# Antibody substitutions against a NIPSNAP domain-containing protein

The target was a NIPSNAP domain-containing protein from Pseudomonadota.

Target sequence: MIGVGRSAQIIGDPQAAMAFAASMTEHIKGWPGVQRATCWASLAGATGTVAWWLEMTDLAAFEALNTAIASDKTYWAKVTEARDKGYFAPQSFHDNLMRQVA

Starting antibody Fv, numbered sequentially along each chain: VH: EVQLVESGGGLIQPGGSLRLSCAASGLIFLFNNMSWVRQAPGKGLEWVSVIQGSPFTDYADSVKGRFTISRDNSKNTLYLQMNSLRAEDTAVYYCARLDSRTSSWGQGTLVTVSS VL: DIQMTQSPSSLSASVGDRVTITCQASQDIRKFLNWYQQKPGKAPKLLIYDASKLQTGVPSRFSGSGSGTDFTFTISSLQPEDIATYYCQQLLTLSSTFGQGTRLEIK

Backbone model:
């Protein structure tokens, strides 16, 4: 099992940013090879953090996903919306690629 | 750990062209914004250009129309095509993943534009 | 583009002195500001992120404060190894611009 984590800092209206994050999460659930997709907001620590978590079978599924994402017009339209509306600081995105150990 | 390695710097005449490359590892390249930052000898850091994972790009006014940033996501490689080079483009060029929590920088590659 | 105005442009101080460097943004950048140290021939090193948070492995004599448009970087007790040029950088936008730099020397 492969896990893909992505986090960002909200800089715009928090309600709008979280609604956007939920909408993106629903789209991501439809990506090829994605077994589970969730989105989380911080309760403590780095306030204003939103984090996505995706689970995939293996690295081959992840590689196939990269190709699918590049041509996913809906995904990139949502990315453009987030940039234009200023939901997240664009240089605050952090990613992790992890393997399951338990 | 993120590793960024620049290449392609050298000596070029004014009006010439040069292409810089940056090999990236230790990150999910497609999801990361990638930047070029330059530093002229004895001068400060100057942001040059940024590219997102899909085709949005932006440039400093000083290079707009002459420089083109691009990426090959299948090779985890960032590029800077520099055309119509001028003496004032002489600098160390850094490949960077700029981040509000961490930043990753390459070692830099020297571009010298001189007659 | 957001302009970052850093001052002073150069500074000379004695070992043990408190050193203060300021950075002003042309618009509200909240806390999306980094401070870097750069020694000759090296890539910049991140010291402070999110205006005030100390990067792992950075000595506690370094600190940052501020939000909005006015930011301050402080070395509480200058050490010989702190001779370097210091830069602020805004990271609110994709065009993540830098201050002009402050060259710090020991008297």
């Amino acid at each position: 099992m492969i896990g893909v984590g992505r986090s960002a800092q909200i800089i715009g209206d928090p309600q709008a940013a979280m609604a956007f994050a939920a909408s993106m999460t629903e789209h991501i659930k439809g990506w090829p090879g994605v077994q589970r997709a969730t989105c989380w907001a911080s309760l403590a620590g780095a306030t204003g953090t939103v984090a996505w978590w995706l689970e995939m079978t293996d690295l081959a599924a992840f590689e196939a996903l990269n190709t699918a994402i590049a041509s996913d017009k809906t995904y990139w339209a949502k990315v453009t919306e987030a940039r234009d509306k200023g939901y997240f600081a664009p240089q605050s995105f952090h990613d992790n690629l992890m393997r399951q150990v338990a | 750990e993120v590793q960024l390695v620049e290449s392609g710097g050298g000596l070029i005449q004014p009006g010439g062209s040069l292409r810089l490359s940056c090999a990236a590892s230790g990150l999910i390249f497609l999801f990361n914004n990638m930047s070029w930052v330059r530093q002229a000898p004895g001068k400060g850091l100057e942001w040059v250009s940024v590219i997102q994972g899909s085709p949005f790009t932006d440039y400093a006014d000083s290079v707009k129309g002459r420089f083109t940033i691009s990426r090959d996501n299948s090779k985890n490689t960032l590029y800077l095509q520099m055309n119509s080079l001028r003496a004032e483009d002489t600098a160390v060029y850094y490949c960077a993943r700029l981040d509000s929590r961490t930043s990753s920088w390459g070692q830099g590659t020297l571009v010298t534009v001189s007659s | 583009d957001i302009q970052m105005t850093q001052s002073p442009s150069s500074l000379s101080a004695s070992v043990g002195d408190r050193v203060t460097i300021t950075c002003q943004a042309s618009q509200d950048i909240r806390k999306f500001l980094n401070w870097y140290q750069q020694k000759p021939g090296k890539a910049p090193k991140l010291l402070i992120y999110d205006a005030s948070k100390l990067q792992t492995g950075v000595p506690s004599r370094f600190s940052g404060s501020g939000s909005g448009t006015d930011f301050t970087f402080t070395i509480s007790s200058l050490q010989p190894e702190d001779i370097a040029t210091y830069y602020c950088q805004q990271l609110l936008t994709l065009s993540s611009t830098f201050g002009q730099g402050t060259r710090l020397e020991i008297k």

All structures and effects below came from computational prediction, and none was confirmed by experiment.

## The heavy-chain loops

The first candidate changed heavy-chain Ile28 to Leu in CDR1, and computed binding stayed about level. Leu kept the contacts with target Phe62 and Asp95 but lost Leu97, and a few contacts elsewhere also dropped out. This spot seemed to tolerate either aliphatic shape. The starting design remained the incumbent.

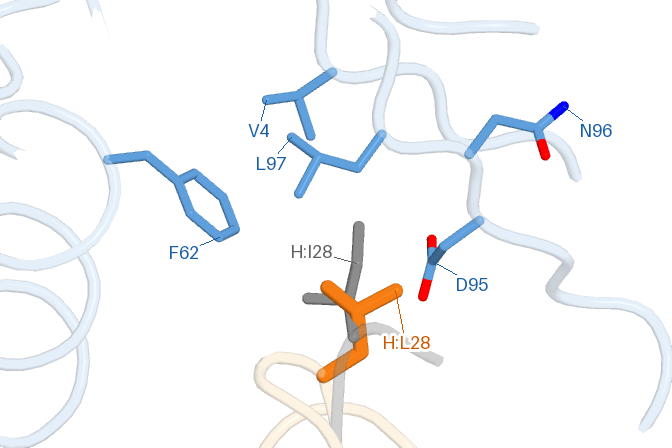
Heavy-chain Ile28 to Leu near target Phe62, Asp95 and Leu97, with the old side chain gray, the new one orange and target residues blue. Each close-up shows one of several predicted models, with close polar atoms joined by dashes; only those that persist from model to model count as bonds in the text.

Pairing heavy-chain Leu98 to Ile with Asp99 to Lys, both in CDR3, made no appreciable difference to the score. Position 98 only grazed target Gln91 either way. Lys99 traded Asp's hydrogen bond to target His94 for contact with that residue, a hydrogen bond to the Phe93 backbone and a salt bridge with Asp95. The cost of desolvating those charges may have offset the gain. Neither substitution was kept.

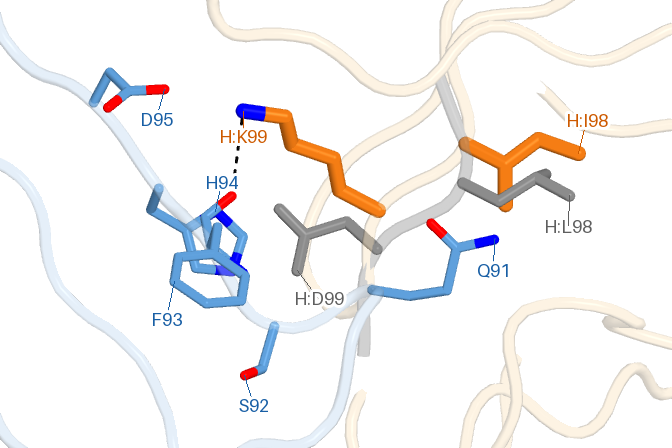
Heavy-chain Leu98 to Ile and Asp99 to Lys beside target Gln91 through Asp95.

With heavy-chain Asn33 to Phe in CDR1 and Gly53 to Asp in CDR2, the modelled interaction got weaker. Asn33 had hydrogen-bonded to target Gln91 and the Pro90 backbone, whereas Phe, with no polar side-chain group, merely rested against Pro90. Asp53 made fuller contact with target Trp76, while heavy-chain Ser54 lost its own. The missing hydrogen bonds were a plausible cause, though the pairing left that open.

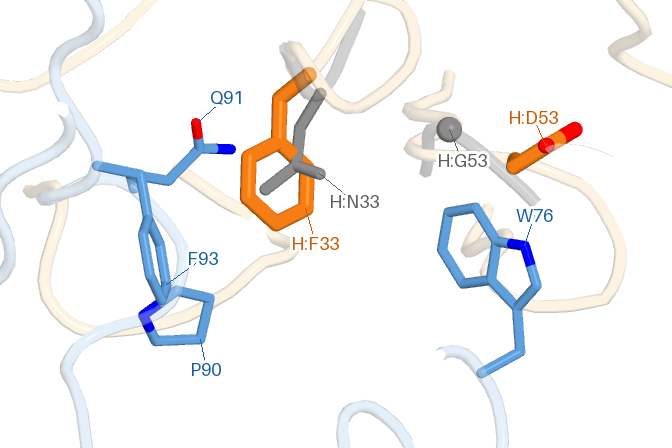
Heavy-chain Asn33 to Phe and Gly53 to Asp with target Trp76, Pro90 and Gln91.

Heavy-chain Leu30 to Ile, in CDR1, was predicted to strengthen binding. Leu had lain against Asn66 and Ile69 on a target helix. Ile kept Ile69 and exchanged the polar Asn66 for Ala70 and Trp76, so its branching close to the backbone probably fitted this hydrophobic patch better. This candidate became the incumbent.

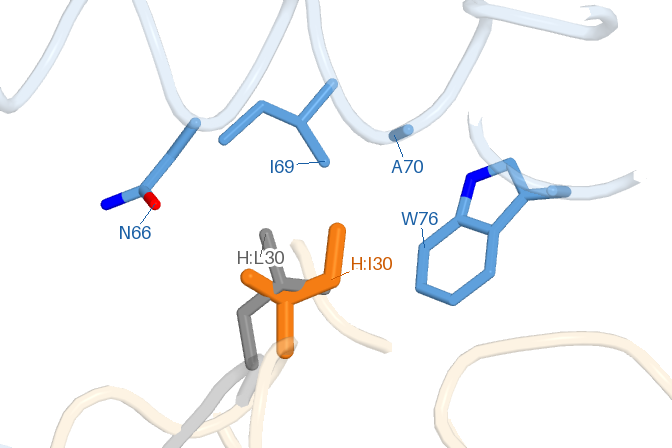
Heavy-chain Leu30 to Ile among target Asn66, Ile69, Ala70 and Trp76.

## The CDR1 loops of both chains

Computed binding went down when light-chain Arg30 was changed to Tyr. Arg had hydrogen-bonded to the backbone of target Ile10 and lain along Ile11, while Tyr only brushed Ile11. Heavy-chain Asn32 also lost its bond to target Asp95. A long, flexible donor apparently reached this target loop more easily than a rigid ring.

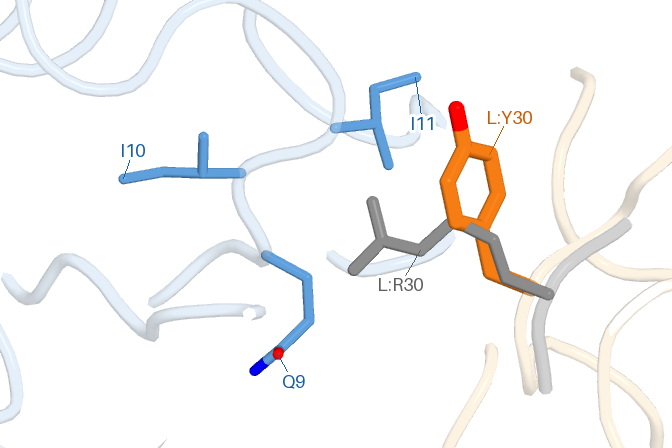
Light-chain Arg30 to Tyr next to target Ile10 and Ile11.

Heavy-chain Phe31 to Ile was inferior by the score. The backbone hydrogen bond and contact with target Arg6 survived, but the contacts with Trp31, Ile69 and Asp95 did not. Ile was presumably too small to span the site as the aromatic ring had, so hydrophobicity alone was not enough.

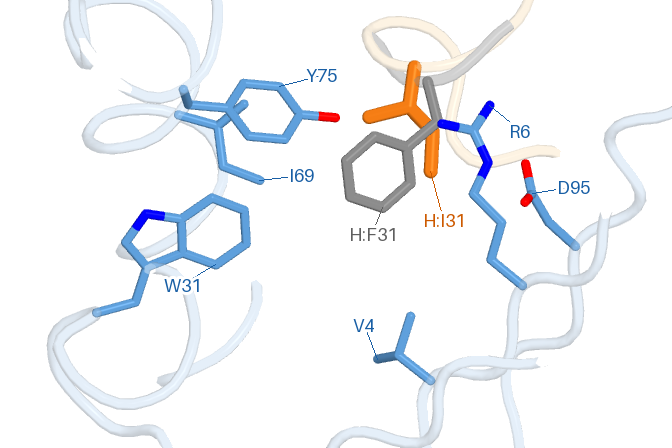
Heavy-chain Phe31 to Ile amid target Arg6, Trp31, Ile69 and Asp95.

Changing light-chain Phe32 to His was predicted to destabilize the complex. Phe had covered target Gln9, Ile11 and Ala89, but His lost Gln9 and made only glancing contact with the others. The smaller, more polar ring likely suited this largely nonpolar surface poorly.

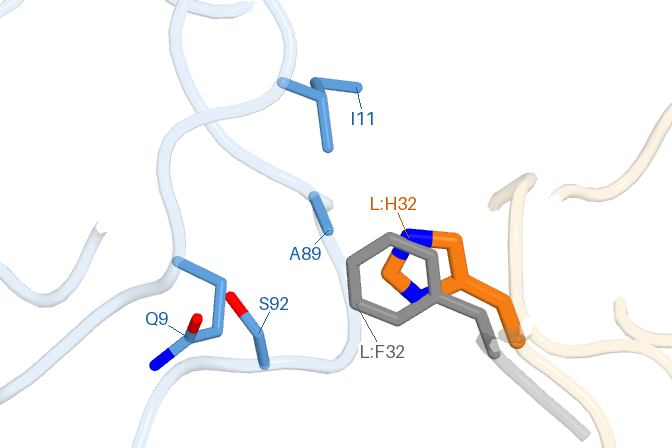
Light-chain Phe32 to His facing target Gln9, Ile11 and Ala89.

For light-chain Phe32 to Tyr, the modelled interaction was weaker than the incumbent's. Tyr held on to target Ile11 and Ala89 but lost Gln9, and light-chain Arg30 lost its hydrogen bond to the target Ile10 backbone. Together with His, this suggested that the site preferred a ring without polar groups. Phe stayed.

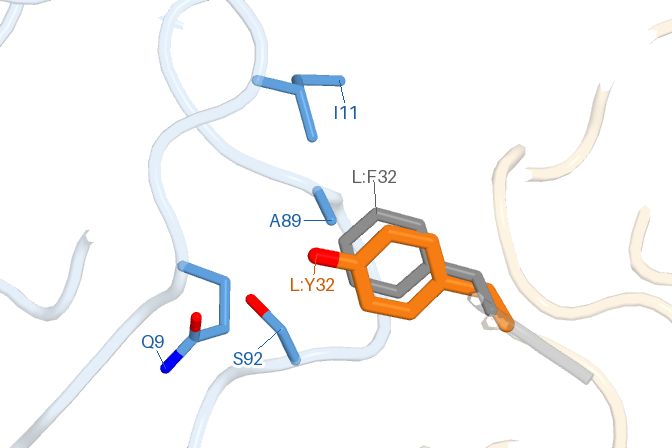
Light-chain Phe32 to Tyr with target Gln9, Ile11 and Ala89.

## Heavy-chain CDR2 and the CDR3 loops

Heavy-chain Gly53 to Leu, combined with Leu98 to Gln, sent computed binding sharply down. The original residues had only skimmed target Trp76 and Gln91, respectively. The candidate could not be placed reliably on the target, so there were no new contacts to interpret. Both candidates that replaced Gly53 were inferior, hinting at limited room or a need for backbone flexibility, but neither changed it alone.

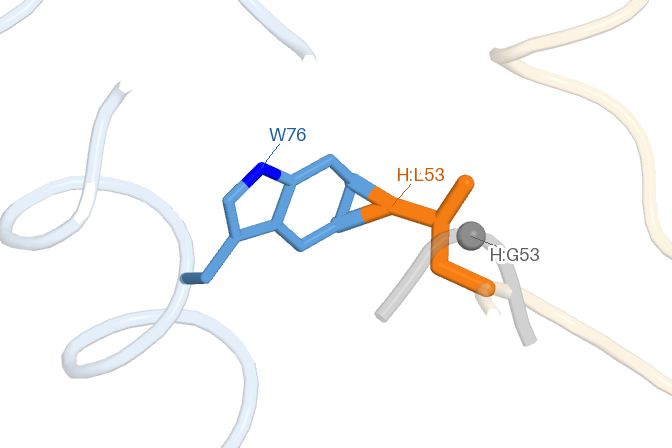
Heavy-chain Gly53 to Leu near target Trp76.

Heavy-chain Gln52 to Asp, in CDR2, was predicted to stabilize the complex. A hydrogen bond with Arg83, on a target helix, became a salt bridge. The added charge attraction probably outweighed the loss of the bond between heavy-chain Asn32 and target Asp95. Asp52 joined Ile30 in the incumbent's heavy chain.

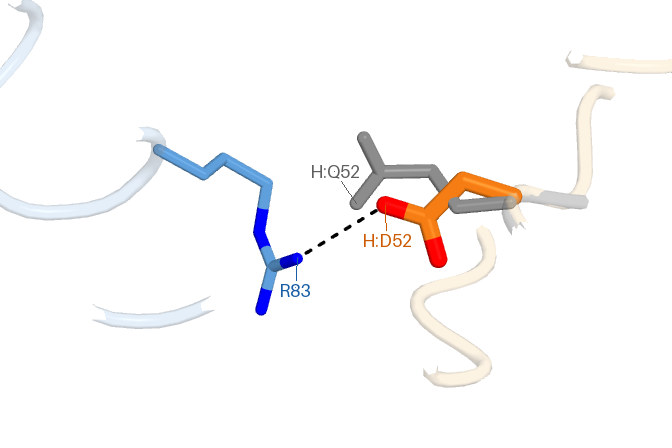
Heavy-chain Gln52 to Asp opposite target Arg83.

Taking heavy-chain Asp52 to Trp made the modelled interaction much weaker. The salt bridge with target Arg83 disappeared, and Trp leaned against Val79 instead. Heavy-chain Ser100 also lost a hydrogen bond to the target Gln91 backbone, and light-chain Arg30 lost contact with Ile11. The bulky ring may have shifted the wider interface as well as removing the charge pair.

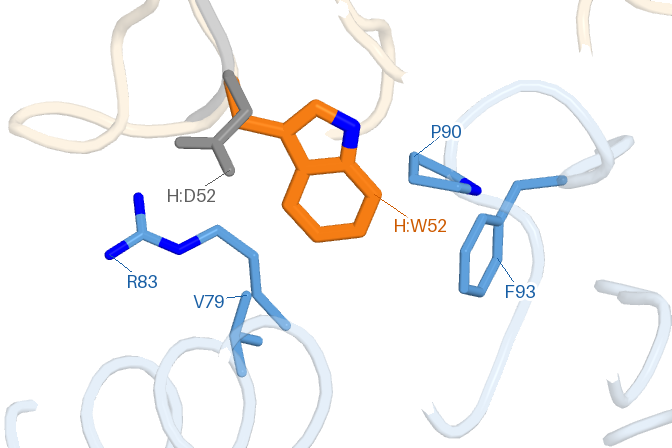
Heavy-chain Asp52 to Trp near target Val79 and Arg83.

A candidate with heavy-chain Thr102 to Ser and light-chain Ser96 to Ile, one in each CDR3, was inferior by the score. Position 102 had no consistent target contact with either residue. Ile96 replaced Ser's hydrogen bond to target Gln91 with simple packing. Around that same Gln91, light-chain Leu94 gained a hydrogen bond through its backbone and heavy-chain Ser100 lost one. Losing the light-chain hydroxyl seemed the likelier cause, although it was not tested separately.

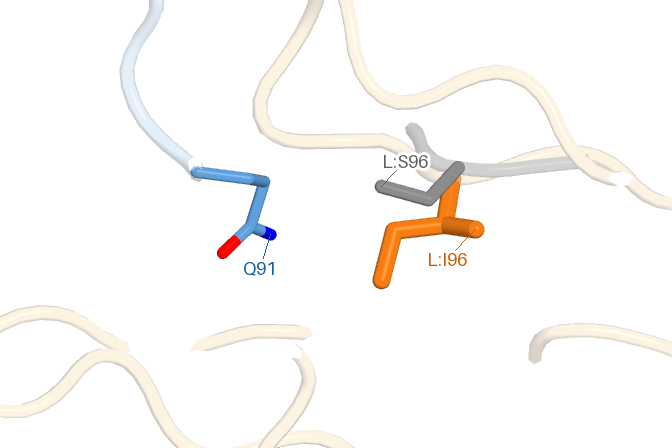
Light-chain Ser96 to Ile beside target Gln91.

Computed binding went up with heavy-chain Asp99 to Asn plus Ser100 to Thr. In the incumbent, Asp99 had only lightly touched target Gln91, Phe93 and His94, whereas Asn sat against His94 and hydrogen-bonded to it. Thr100 retained the backbone-to-backbone bond with target Gln91 and gave up Ser's other bond there, but added packing with Gln91 and Ser92 and a hydrogen bond to His94. Heavy-chain Ile28 and Asn32 regained target Asp95. Thr's extra methyl and the removal of a negative charge near Asp95 could each have helped, and both substitutions entered the incumbent.

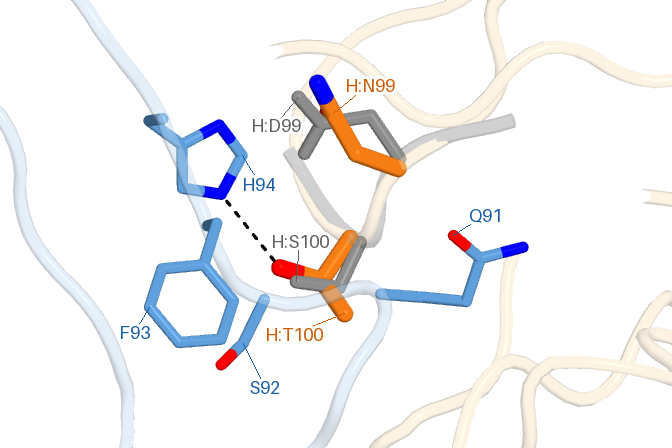
Heavy-chain Asp99 to Asn and Ser100 to Thr along target Gln91 through His94.

## Heavy-chain CDR1

Heavy-chain Ile30 to Met together with Asn33 to Ile was predicted to weaken binding. Met kept target Ile69 and Ala70 but exchanged Trp76 for Asn66, partly returning to Leu's pattern. Ile33 touched target Pro90 without Asn's hydrogen bonds. Nearby, heavy-chain Ile28 lost contact with target Asp95, and Phe31 lost packing with Arg6 and Asp95. Either substitution could have been responsible.

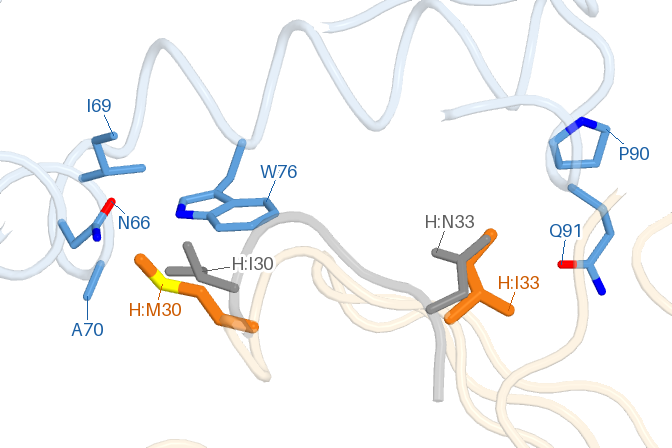
Heavy-chain Ile30 to Met and Asn33 to Ile with target Asn66, Ile69, Ala70, Trp76, Pro90 and Gln91.

On its own, heavy-chain Asn33 to Tyr lowered computed binding. Like Phe and Ile, Tyr rested against target Pro90 and lost the bonds to its backbone and to Gln91. Heavy-chain Asn32 also let go of target Asp95. This isolated change supported the idea that position 33 needed a compact polar group, for which Tyr's distant hydroxyl was no replacement.

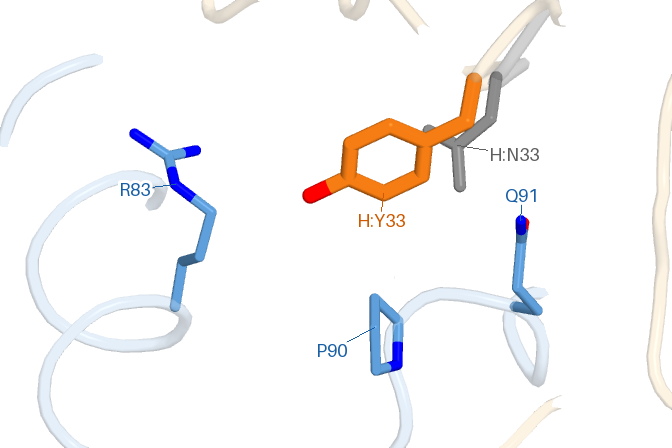
Heavy-chain Asn33 to Tyr near target Pro90 and Gln91.

Heavy-chain Asn32 to Arg was predicted to destabilize the complex. Asn's hydrogen bond to target Asp95 became a salt bridge, and Arg also bonded to the Phe93 backbone, but its positive charge lay close to target Arg6. Heavy-chain Ile28 and Phe31 lost contact with Asp95, while Asn99 switched its hydrogen bonding from His94 to the target backbone. Repulsion and rearrangement probably cost more than the salt bridge provided.

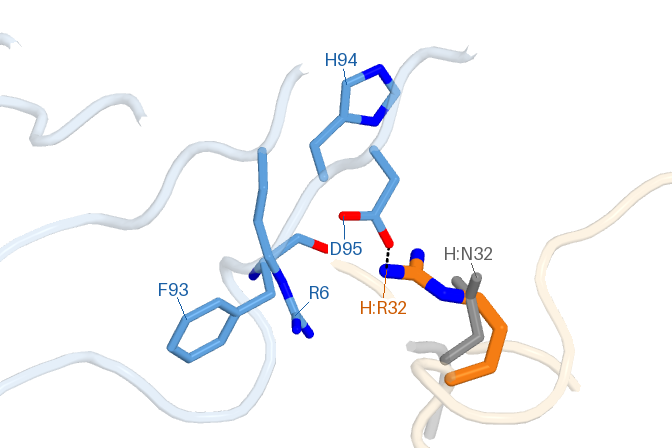
Heavy-chain Asn32 to Arg among target Arg6, Phe93 and Asp95.

## The whole interface

The best design carried heavy-chain Leu30 to Ile, Gln52 to Asp, Asp99 to Asn and Ser100 to Thr, with the light chain unchanged. It was far superior to the start by the score, and its interface was predicted with confidence.

Its sequence was: VH: EVQLVESGGGLIQPGGSLRLSCAASGLIFIFNNMSWVRQAPGKGLEWVSVIDGSPFTDYADSVKGRFTISRDNSKNTLYLQMNSLRAEDTAVYYCARLNTRTSSWGQGTLVTVSS VL: DIQMTQSPSSLSASVGDRVTITCQASQDIRKFLNWYQQKPGKAPKLLIYDASKLQTGVPSRFSGSGSGTDFTFTISSLQPEDIATYYCQQLLTLSSTFGQGTRLEIK

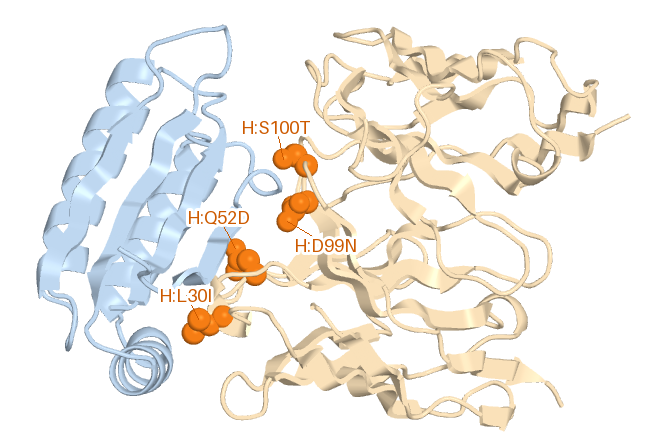
The whole final complex, with the target pale blue, the binder pale orange and side chains differing from the start as orange spheres.

The predictions favored well-fitted hydrophobic residues in CDR1: heavy-chain Ile30 against target Ile69, Ala70 and Trp76, heavy-chain Phe31 across Arg6, Ile69 and Asp95, and light-chain Phe32 over Gln9, Ile11 and Ala89. Light-chain Arg30 was preferred to Tyr beside target Ile11, while heavy-chain position 28 accepted Ile or Leu.

Along target Pro90 through Asp95, they favored compact, neutral hydrogen-bonding residues: heavy-chain Asn32, Asn33 and the Asn99 and Thr100 pair, and probably light-chain Ser96. Heavy-chain Arg101 also bonded to target Ser7 and His94 in the best design, but was never varied. Target Arg83 was best met by a short acidic side chain, heavy-chain Asp52.

The predictions argued against bulky or nonpolar replacements at heavy-chain positions 33 and 52, a smaller side chain at heavy-chain 31, polar rings at light-chain 32 and, less certainly, replacing heavy-chain Gly53. New salt bridges to target Asp95 brought no predicted gain, and positive charge at heavy-chain 32, close to target Arg6, was best avoided.